Designing a minibinder against a PAS fold-4 domain-containing protein

The target is a PAS fold-4 domain-containing protein, possibly just one domain of it.

Target sequence: MSTAVWDLRTDQVSWQPEVYRLLGRDPRLGPLSLDQLLRADRPTLRRVVTSALLRGQAESGLVPIEQPGDEPRHLQVTGVPMLDQDGQVTALRMSLRQLA

The starting minibinder has 93 residues: DEPYSVVRIDEDRDDVRDFLRESAERLGAEVELESTPESIRFTIIDENPRMLDVFFELLVEELEDRGVAREEVEVRAGGRERSLRARAVPEDD

Predicted starting complex, target first:
């Protein structure tokens, strides 16, 4: 289980190192911002972000990741809104796990 | 009276108004929501303009899913402010 966090107040993005490998992103490029993530046009990721930010609800789904010359990898993704004491969403936390 | 958004909404769209209010409250942003028989105006002010862009993109999609066509929604941006205004337009069919 690997974690990525988008802090909504500071616009800081924090990815554990394994997230780069799971998403096939060169770590030298840094993490994806939310707007970059949404541009990938992945319905599951868009649904997870919408549920967290607009509805304040956790959501899970499967994301296929294409690999050149190989079968696609499938990631189980869970997005959870992080709430402060007043119930306001301060960050999106996403957990990623590659399925066998 | 800029920036603003225009959306065709009638008085029976309380679900849209409630959705907008609840979403804004969850973000903790400064929010203005104004309703008239002819329109709903929804304005958010936040110090993070990138977050506002993401939020409003998602909002417009949710409004479309709730039956508010994109052509009826106008979104305007100014500095750290984003506004959406929805208008009730009389129908004669």
């Amino acid at each position: 289980m690997s974690t990525a966090v988008w802090d909504l107040r500071t616009d800081q993005v924090s990815w554990q190192p394994e997230v780069y490998r799971l998403l096939g992103r060169d770590p030298r490029l840094g993490p994806l911002s939310l707007d970059q993530l949404l541009r990938a046009d992945r319905p599951t990721l868009r649904r997870v972000v919408t549920s967290a930010l607009l509805r304040g609800q956790a959501e899970s789904g499967l994301v296929p990741i294409e690999q050149p010359g190989d079968e696609p990898r499938h990631l189980q993704v869970t997005g959870v809104p992080m709430l402060d004491q007043d119930g306001q969403v301060t960050a999106l936390r996403m957990s990623l796990r590659q399925l066998a | 009276d800029e920036p603003y958004s225009v959306v065709r909404i009638d008085e029976d769209r309380d679900d849209v108004r409630d959705f907008l209010r609840e979403s804004a409250e969850r973000l903790g942003a400064e929010v203005e929501l104004e309703s008239t028989p002819e329109s709903i105006r929804f304005t958010i002010i936040d110090e993070n303009p990138r977050m506002l862009d993401v939020f409003f993109e998602l909002l417009v999609e949710e409004l479309e899913d709730r039956g508010v066509a994109r052509e009826e929604v106008e979104v305007r941006a100014g500095g750290r402010e984003r506004s959406l205004r929805a208008r009730a337009v009389p129908e004669d069919d």

The site centers on the target's helical residues L34, D35, L38, R46, V49, T50, L53, L54 and R55, bordered by D11 on a strand and by loop residues including L8, G56 and G87 to V89. The binder meets it mainly with two helices. All structures and binding changes here come from computer prediction, not measurement. Each mutant is compared with the baseline, the best design up to that point.

1. The first mutant changes the binder's F to W at position 19, E to D at 57, L to P at 58 and E to R at 61. F19 and L58 rest against target L54, L58 also touches L38, and both glutamates form salt bridges with R46. It is a poorer predicted binder, with no reliable pose. Proline may disrupt the second helix and arginine may repel R46, but the effects cannot be separated.

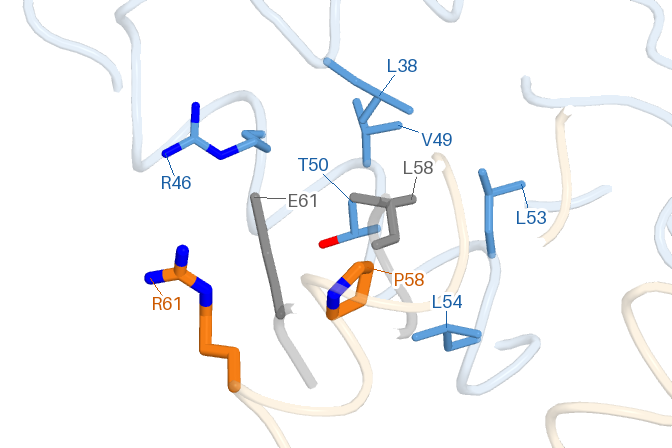
L to P at 58 and E to R at 61 near target L38, R46 and L54, with old side chains gray, new ones orange and target residues blue. Throughout, dashed lines are the polar contacts of just the one model drawn; the text goes by what most predictions agree on, which may be fewer bonds.

2. Next come R to L at position 26 and L to F at 27. Binder R26 lies against target R55 and V89 and hydrogen bonds to the backbones of L54 and V89; L27 grazes L53. Predicted binding is essentially unchanged, and the baseline stays. L26 loses the bond to L54 but keeps the other contacts and adds G56, which may compensate. F27 finds no lasting partner.

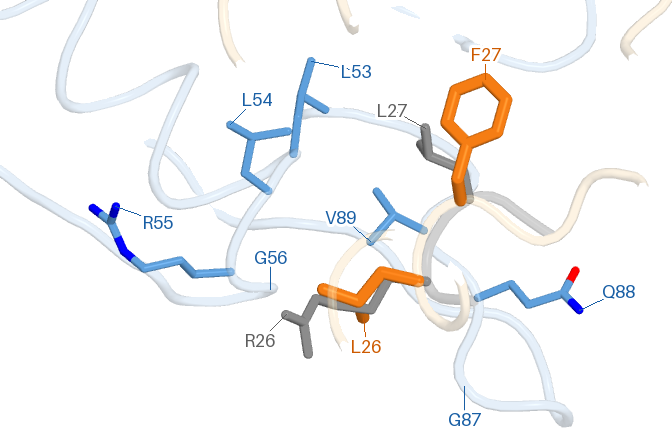
R to L at 26 and L to F at 27 beside target L53 to G56 and V89.

3. This mutant combines L to M at position 27, F to W at 55, L to F at 58 and E to D at 62. Binder L27 grazes target L53, F55 and L58 cover L54, and E62 touches T50 and pairs with R55. The result is a poorer predicted binder that cannot be placed with confidence. Larger rings may crowd L54, and aspartate may fall short of R55.

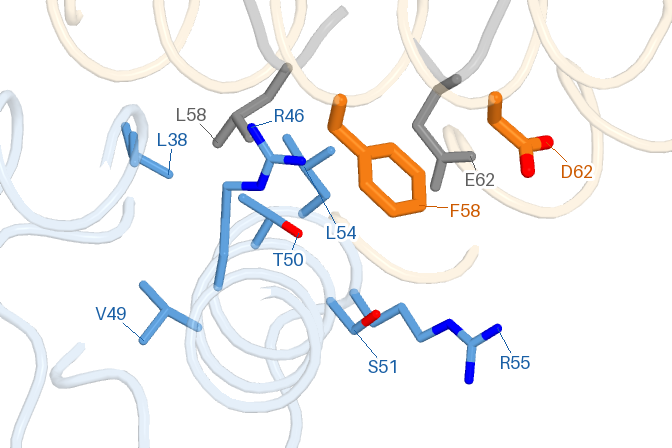
L to F at 58 and E to D at 62 with target L38, T50, L54 and R55.

4. The mutations are S to L at position 23, V to E at 54, E to I at 61 and E to R at 62. Binder S23 hydrogen bonds to the target's L54 backbone, V54 sits against D35, and the glutamates pair with R46 and R55. Together they make a poorer predicted binder, its pose uncertain. Repulsion is plausible, since the mutations would put an acid beside D35 and a base beside R55.

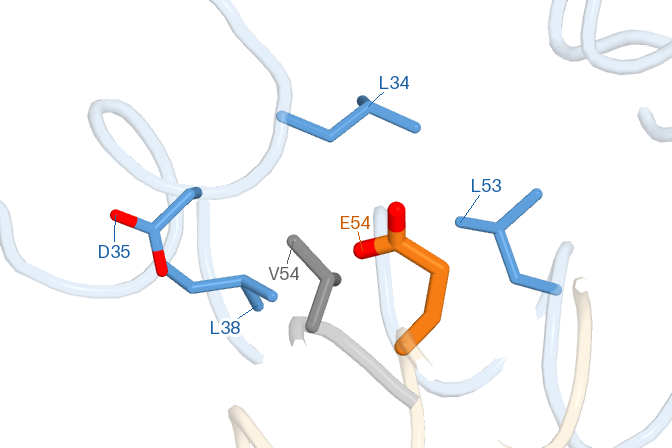
V to E at 54 near target L34, D35 and L38.

5. The sole mutation is V to D at position 89 of the binder, where valine has no stable target contact. The mutant is neither a better nor a poorer predicted binder, though its pose is unreliable. A position outside the interface may matter little, and the baseline is retained.

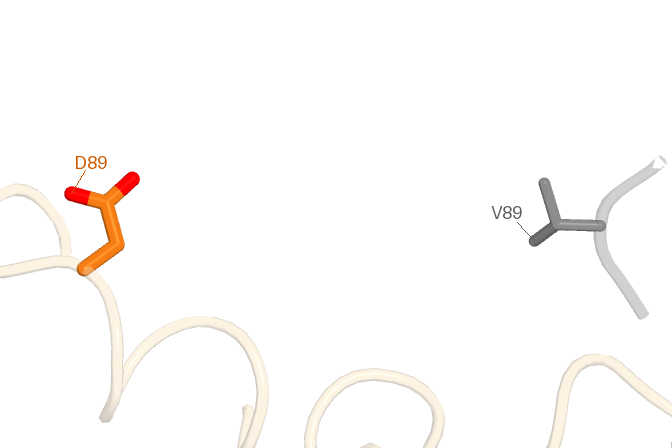
V to D at 89, overlaid on the baseline's pose, with no target residue near enough to show.

6. F to I at position 19 replaces a binder ring that leans on target L54. This alone yields a poorer predicted binder, without a dependable pose. The shorter, branched isoleucine probably cannot cover L54 as phenylalanine does.

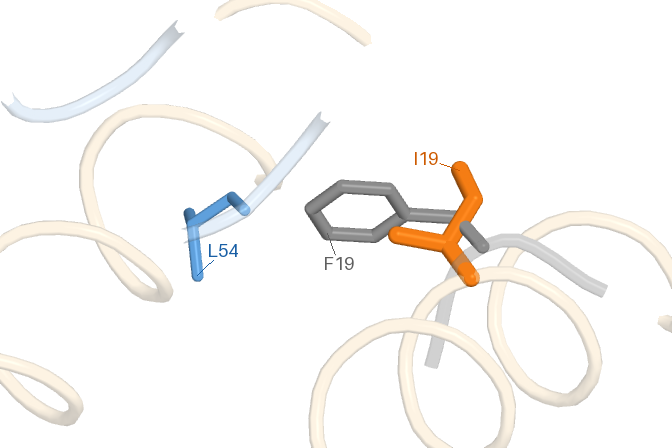
F to I at 19 next to target L54.

7. This mutant carries D to N at position 12, E to K at 25, E to F at 57 and E to R at 64. Binder E57 pairs with target R46, E25 brushes Q88, and the other two make no regular contact. It is a better predicted binder, and all four mutations enter the baseline. F57 lies against L38 and R46, K25 skims the D86 to Q88 loop, and binder F19 and E22 now touch R55. A ring suits both leucine and arginine's long side chain, making F57 a plausible contributor, though it is not tested alone.

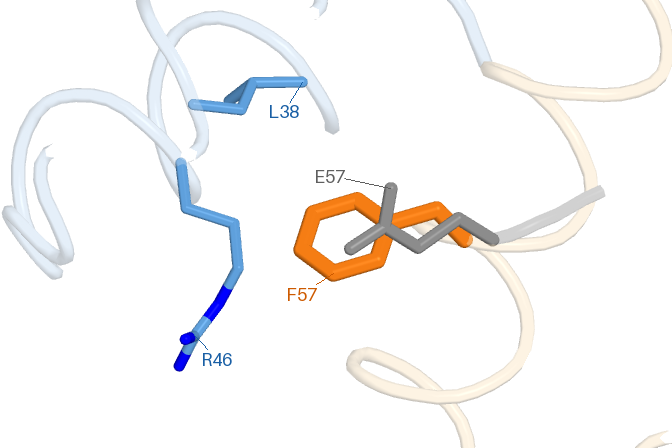
E to F at 57 with target L38 and R46.

8. Here the binder takes S to Q at position 23 and L to Y at 58. S23 sits close against target L54, bonding to its backbone, while L58 nestles among L38, V49 and L54. A much poorer predicted binder results, with no trustworthy pose. Both replacements are larger, and either may overfill a tight space.

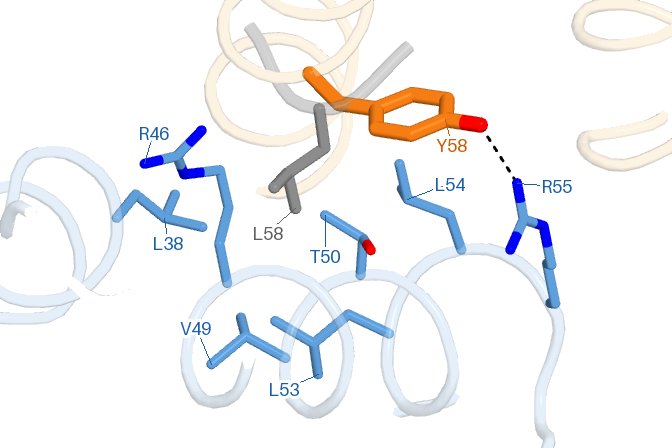
L to Y at 58 among target L38, V49, L53 and L54.

9. L to M at position 58 is paired with R to E at 66. Binder L58 contacts target L38, V49 and L54, and R66 sits near the like-charged R55. The mutant is a poorer predicted binder. E66 does form a salt bridge with R55, but M58 trades V49 for L53, and contacts shift along the first helix, where E22 leaves R55. The altered packing may cost more than the charge pair returns.

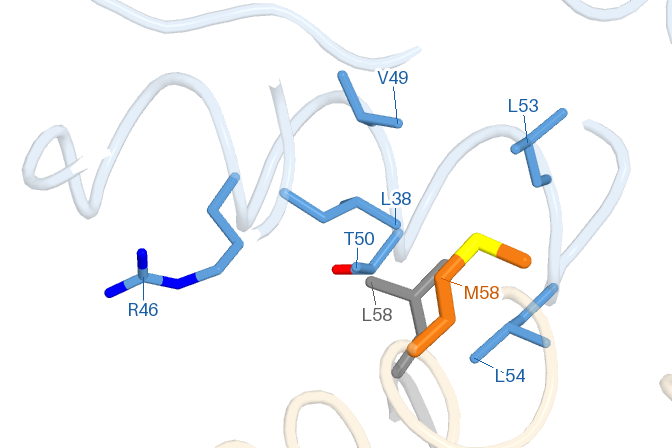
L to M at 58 among target L38, V49, L53 and L54.

10. L to V at position 59 shortens a binder side chain that only grazes target L54. This gives a better predicted binder and the new baseline. V59 and binder L27 now rest against L54, R50 reaches target D35, and F55 shifts from L54 to L8, although S23 loses a hydrogen bond. The smaller side chain may let the helices settle more snugly around L54.

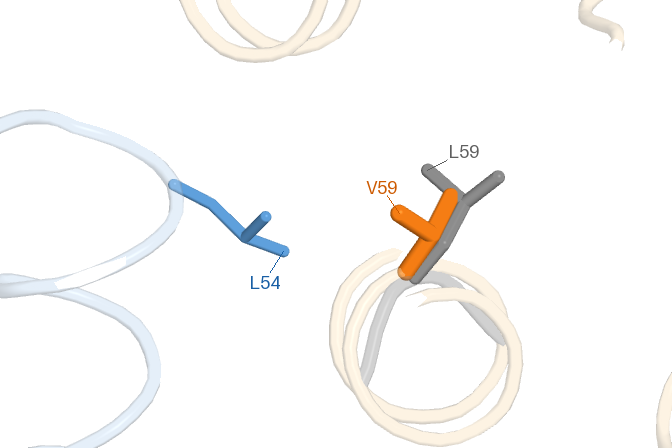
L to V at 59 beside target L54.

11. The mutations are L to A at position 27, N to S at 48, V to L at 54 and F to G at 55. On the target, these residues respectively touch L54, brush D11, meet L34 and D35, and cover L8 and L53. The combination is a far poorer predicted binder whose placement is unresolved. Alanine and glycine remove hydrophobic surface, and glycine may also loosen the helix.

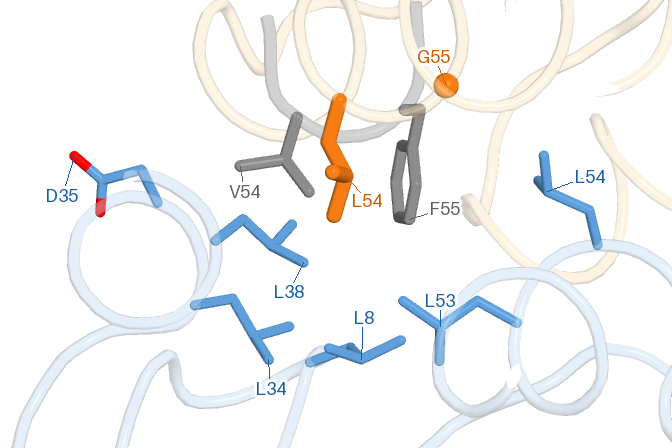
V to L at 54 and F to G at 55, overlaid on the baseline's pose, near target L8, L34, D35 and L53.

12. This mutant has R to I at position 26, A to H at 29, F to L at 57 and R to K at 66. Binder R26 spans target L54 to G56 and bonds to the G87 and V89 backbones; A29 skims Q88, F57 lies against R46, and R66 is near R55. It is a much poorer predicted binder, lacking a credible pose. Losing R26's reach or F57's ring could contribute, although leucine is tolerated at 26 in mutant 2.

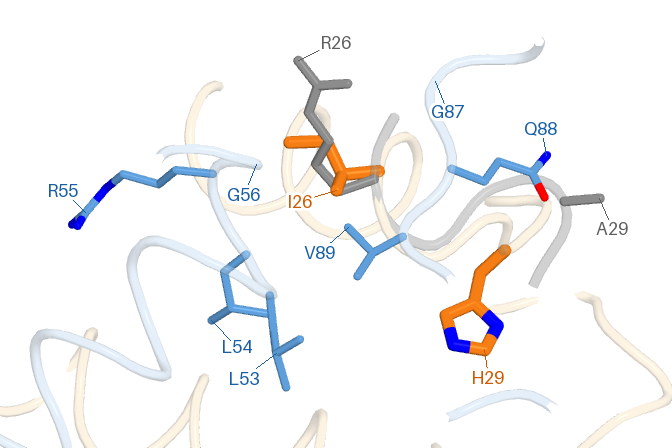
R to I at 26 and A to H at 29 near target L54 to G56 and G87 to V89.

13. R to E at position 17 and G to P at 79 alter binder residues with no persistent target contact. The pair makes a poorer predicted binder. Neither new residue engages the target, so the contacts offer no explanation.

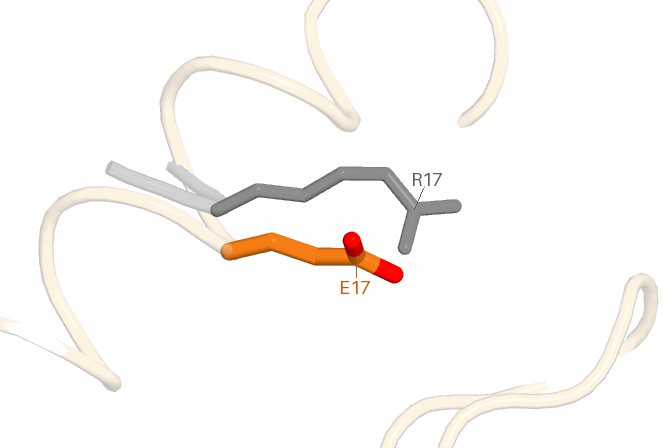
R to E at 17, with no target residue close enough to show.

14. F to I at position 56 accompanies V to D at 89; neither binder residue has a lasting target contact. The mutant is a better predicted binder, and both mutations join the baseline. The new residues stay off the interface, but S23 regains its bond to target L54 and L58 contacts V49, while R26 loses some packing against target V89. D89 alone is neutral in mutant 5, hinting at an indirect effect of I56, albeit on a different baseline.

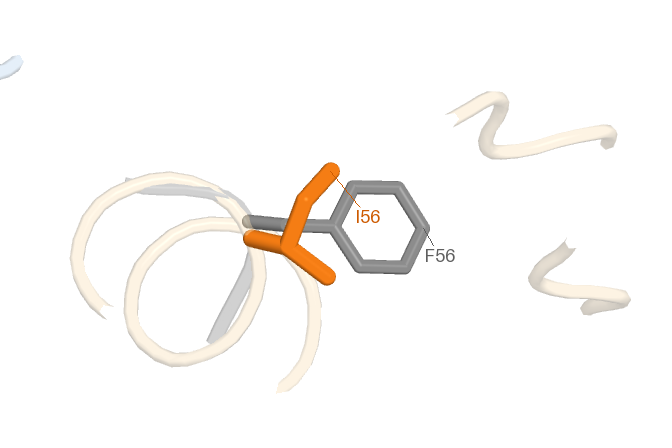
F to I at 56, with no target residue within drawing range.

15. D to R at position 14 reverses a charge in the binder's first helix that has no consistent target partner. The outcome is a far poorer predicted binder. R14 has no partner either, and binder N48 loses its hydrogen bond to target D11 while R26 regains packing against V89. These small shifts hardly explain the drop; a disturbance within the binder is possible.

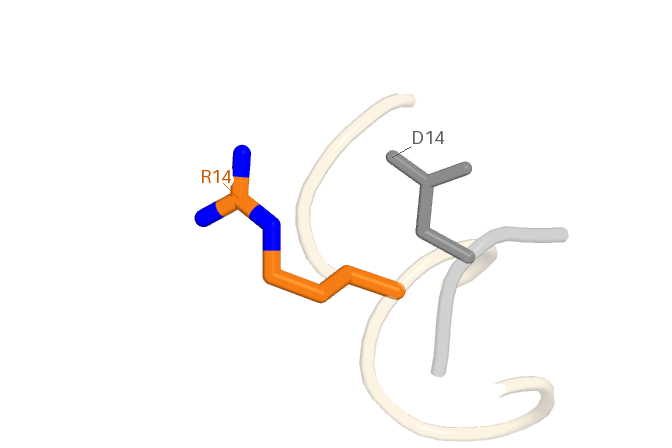
D to R at 14, with no target residue nearby to draw.

16. F to M at position 19 comes with R to M at 26. Both binder residues contact target L54 and R55, and R26 also bonds to the G87 and V89 backbones. This is a poorer predicted binder. M19 loses steady contact, M26 keeps its packing but not the G87 bond, and binder L27 leaves L54. Given mutant 6, losing the ring is a likely factor.

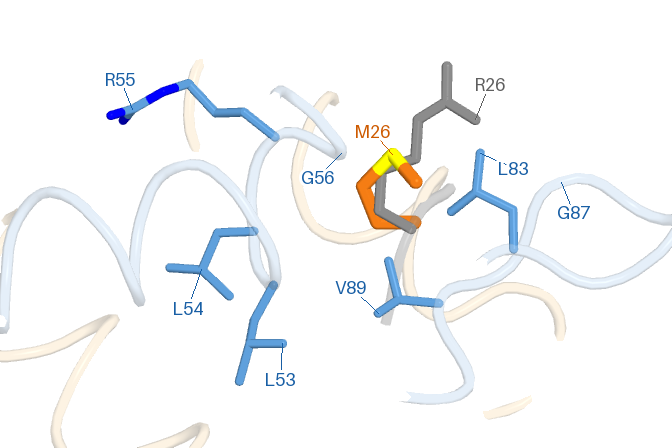
R to M at 26 with target L54, R55, G56, G87 and V89.

The best design is mutant 14, which accumulates the mutations of mutants 7, 10 and 14. It is a far better predicted binder than the start, with a confidently modelled interface.

Final sequence: DEPYSVVRIDENRDDVRDFLRESAKRLGAEVELESTPESIRFTIIDENPRMLDVFIFLVVEELRDRGVAREEVEVRAGGRERSLRARADPEDD

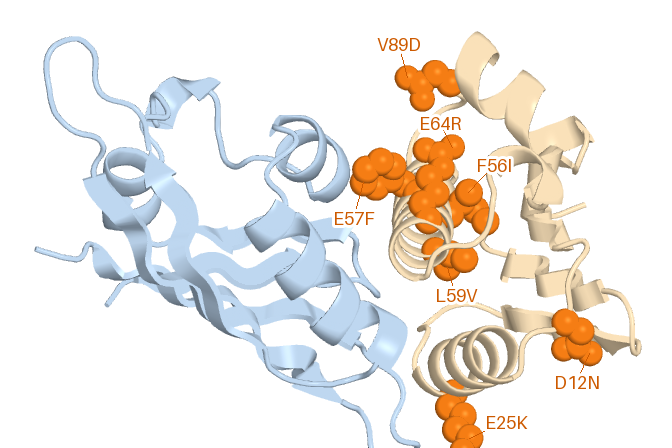
The final complex, with the target pale blue, the binder pale orange and side chains that differ from the start as orange spheres.

The predictions favor a close hydrophobic fit around target L54, made by binder F19, S23, R26, L27 and L58. Phenylalanine is preferred at 19, small serine fits at 23, and leucine at 58 reaches L38, V49 and L53 as well. Every mutant replacing 23 or 58 fares worse, though always with other mutations present. Position 26 bonds to the target's V89 loop through its backbone, with arginine also reaching G87. Binder F57 provides a ring against L38 and R46, V54 meets L34 and D35, and M51 covers L8. The smaller valine is favored over leucine at 59, though it is not a firm contact in the final model.

Around this core, the predictions favor complementary charge: binder R50 pairs with target D11 and D35, E62 with R55, and D65 with R46, while E61 lies against R46 and N48 hydrogen bonds to D11. They argue against added bulk around L54, proline or glycine in the contacting helix, and new like charges facing D35, R46 or R55. An extra salt bridge does not guarantee a predicted gain, and residues outside the interface can matter, so binder D14 is best left alone.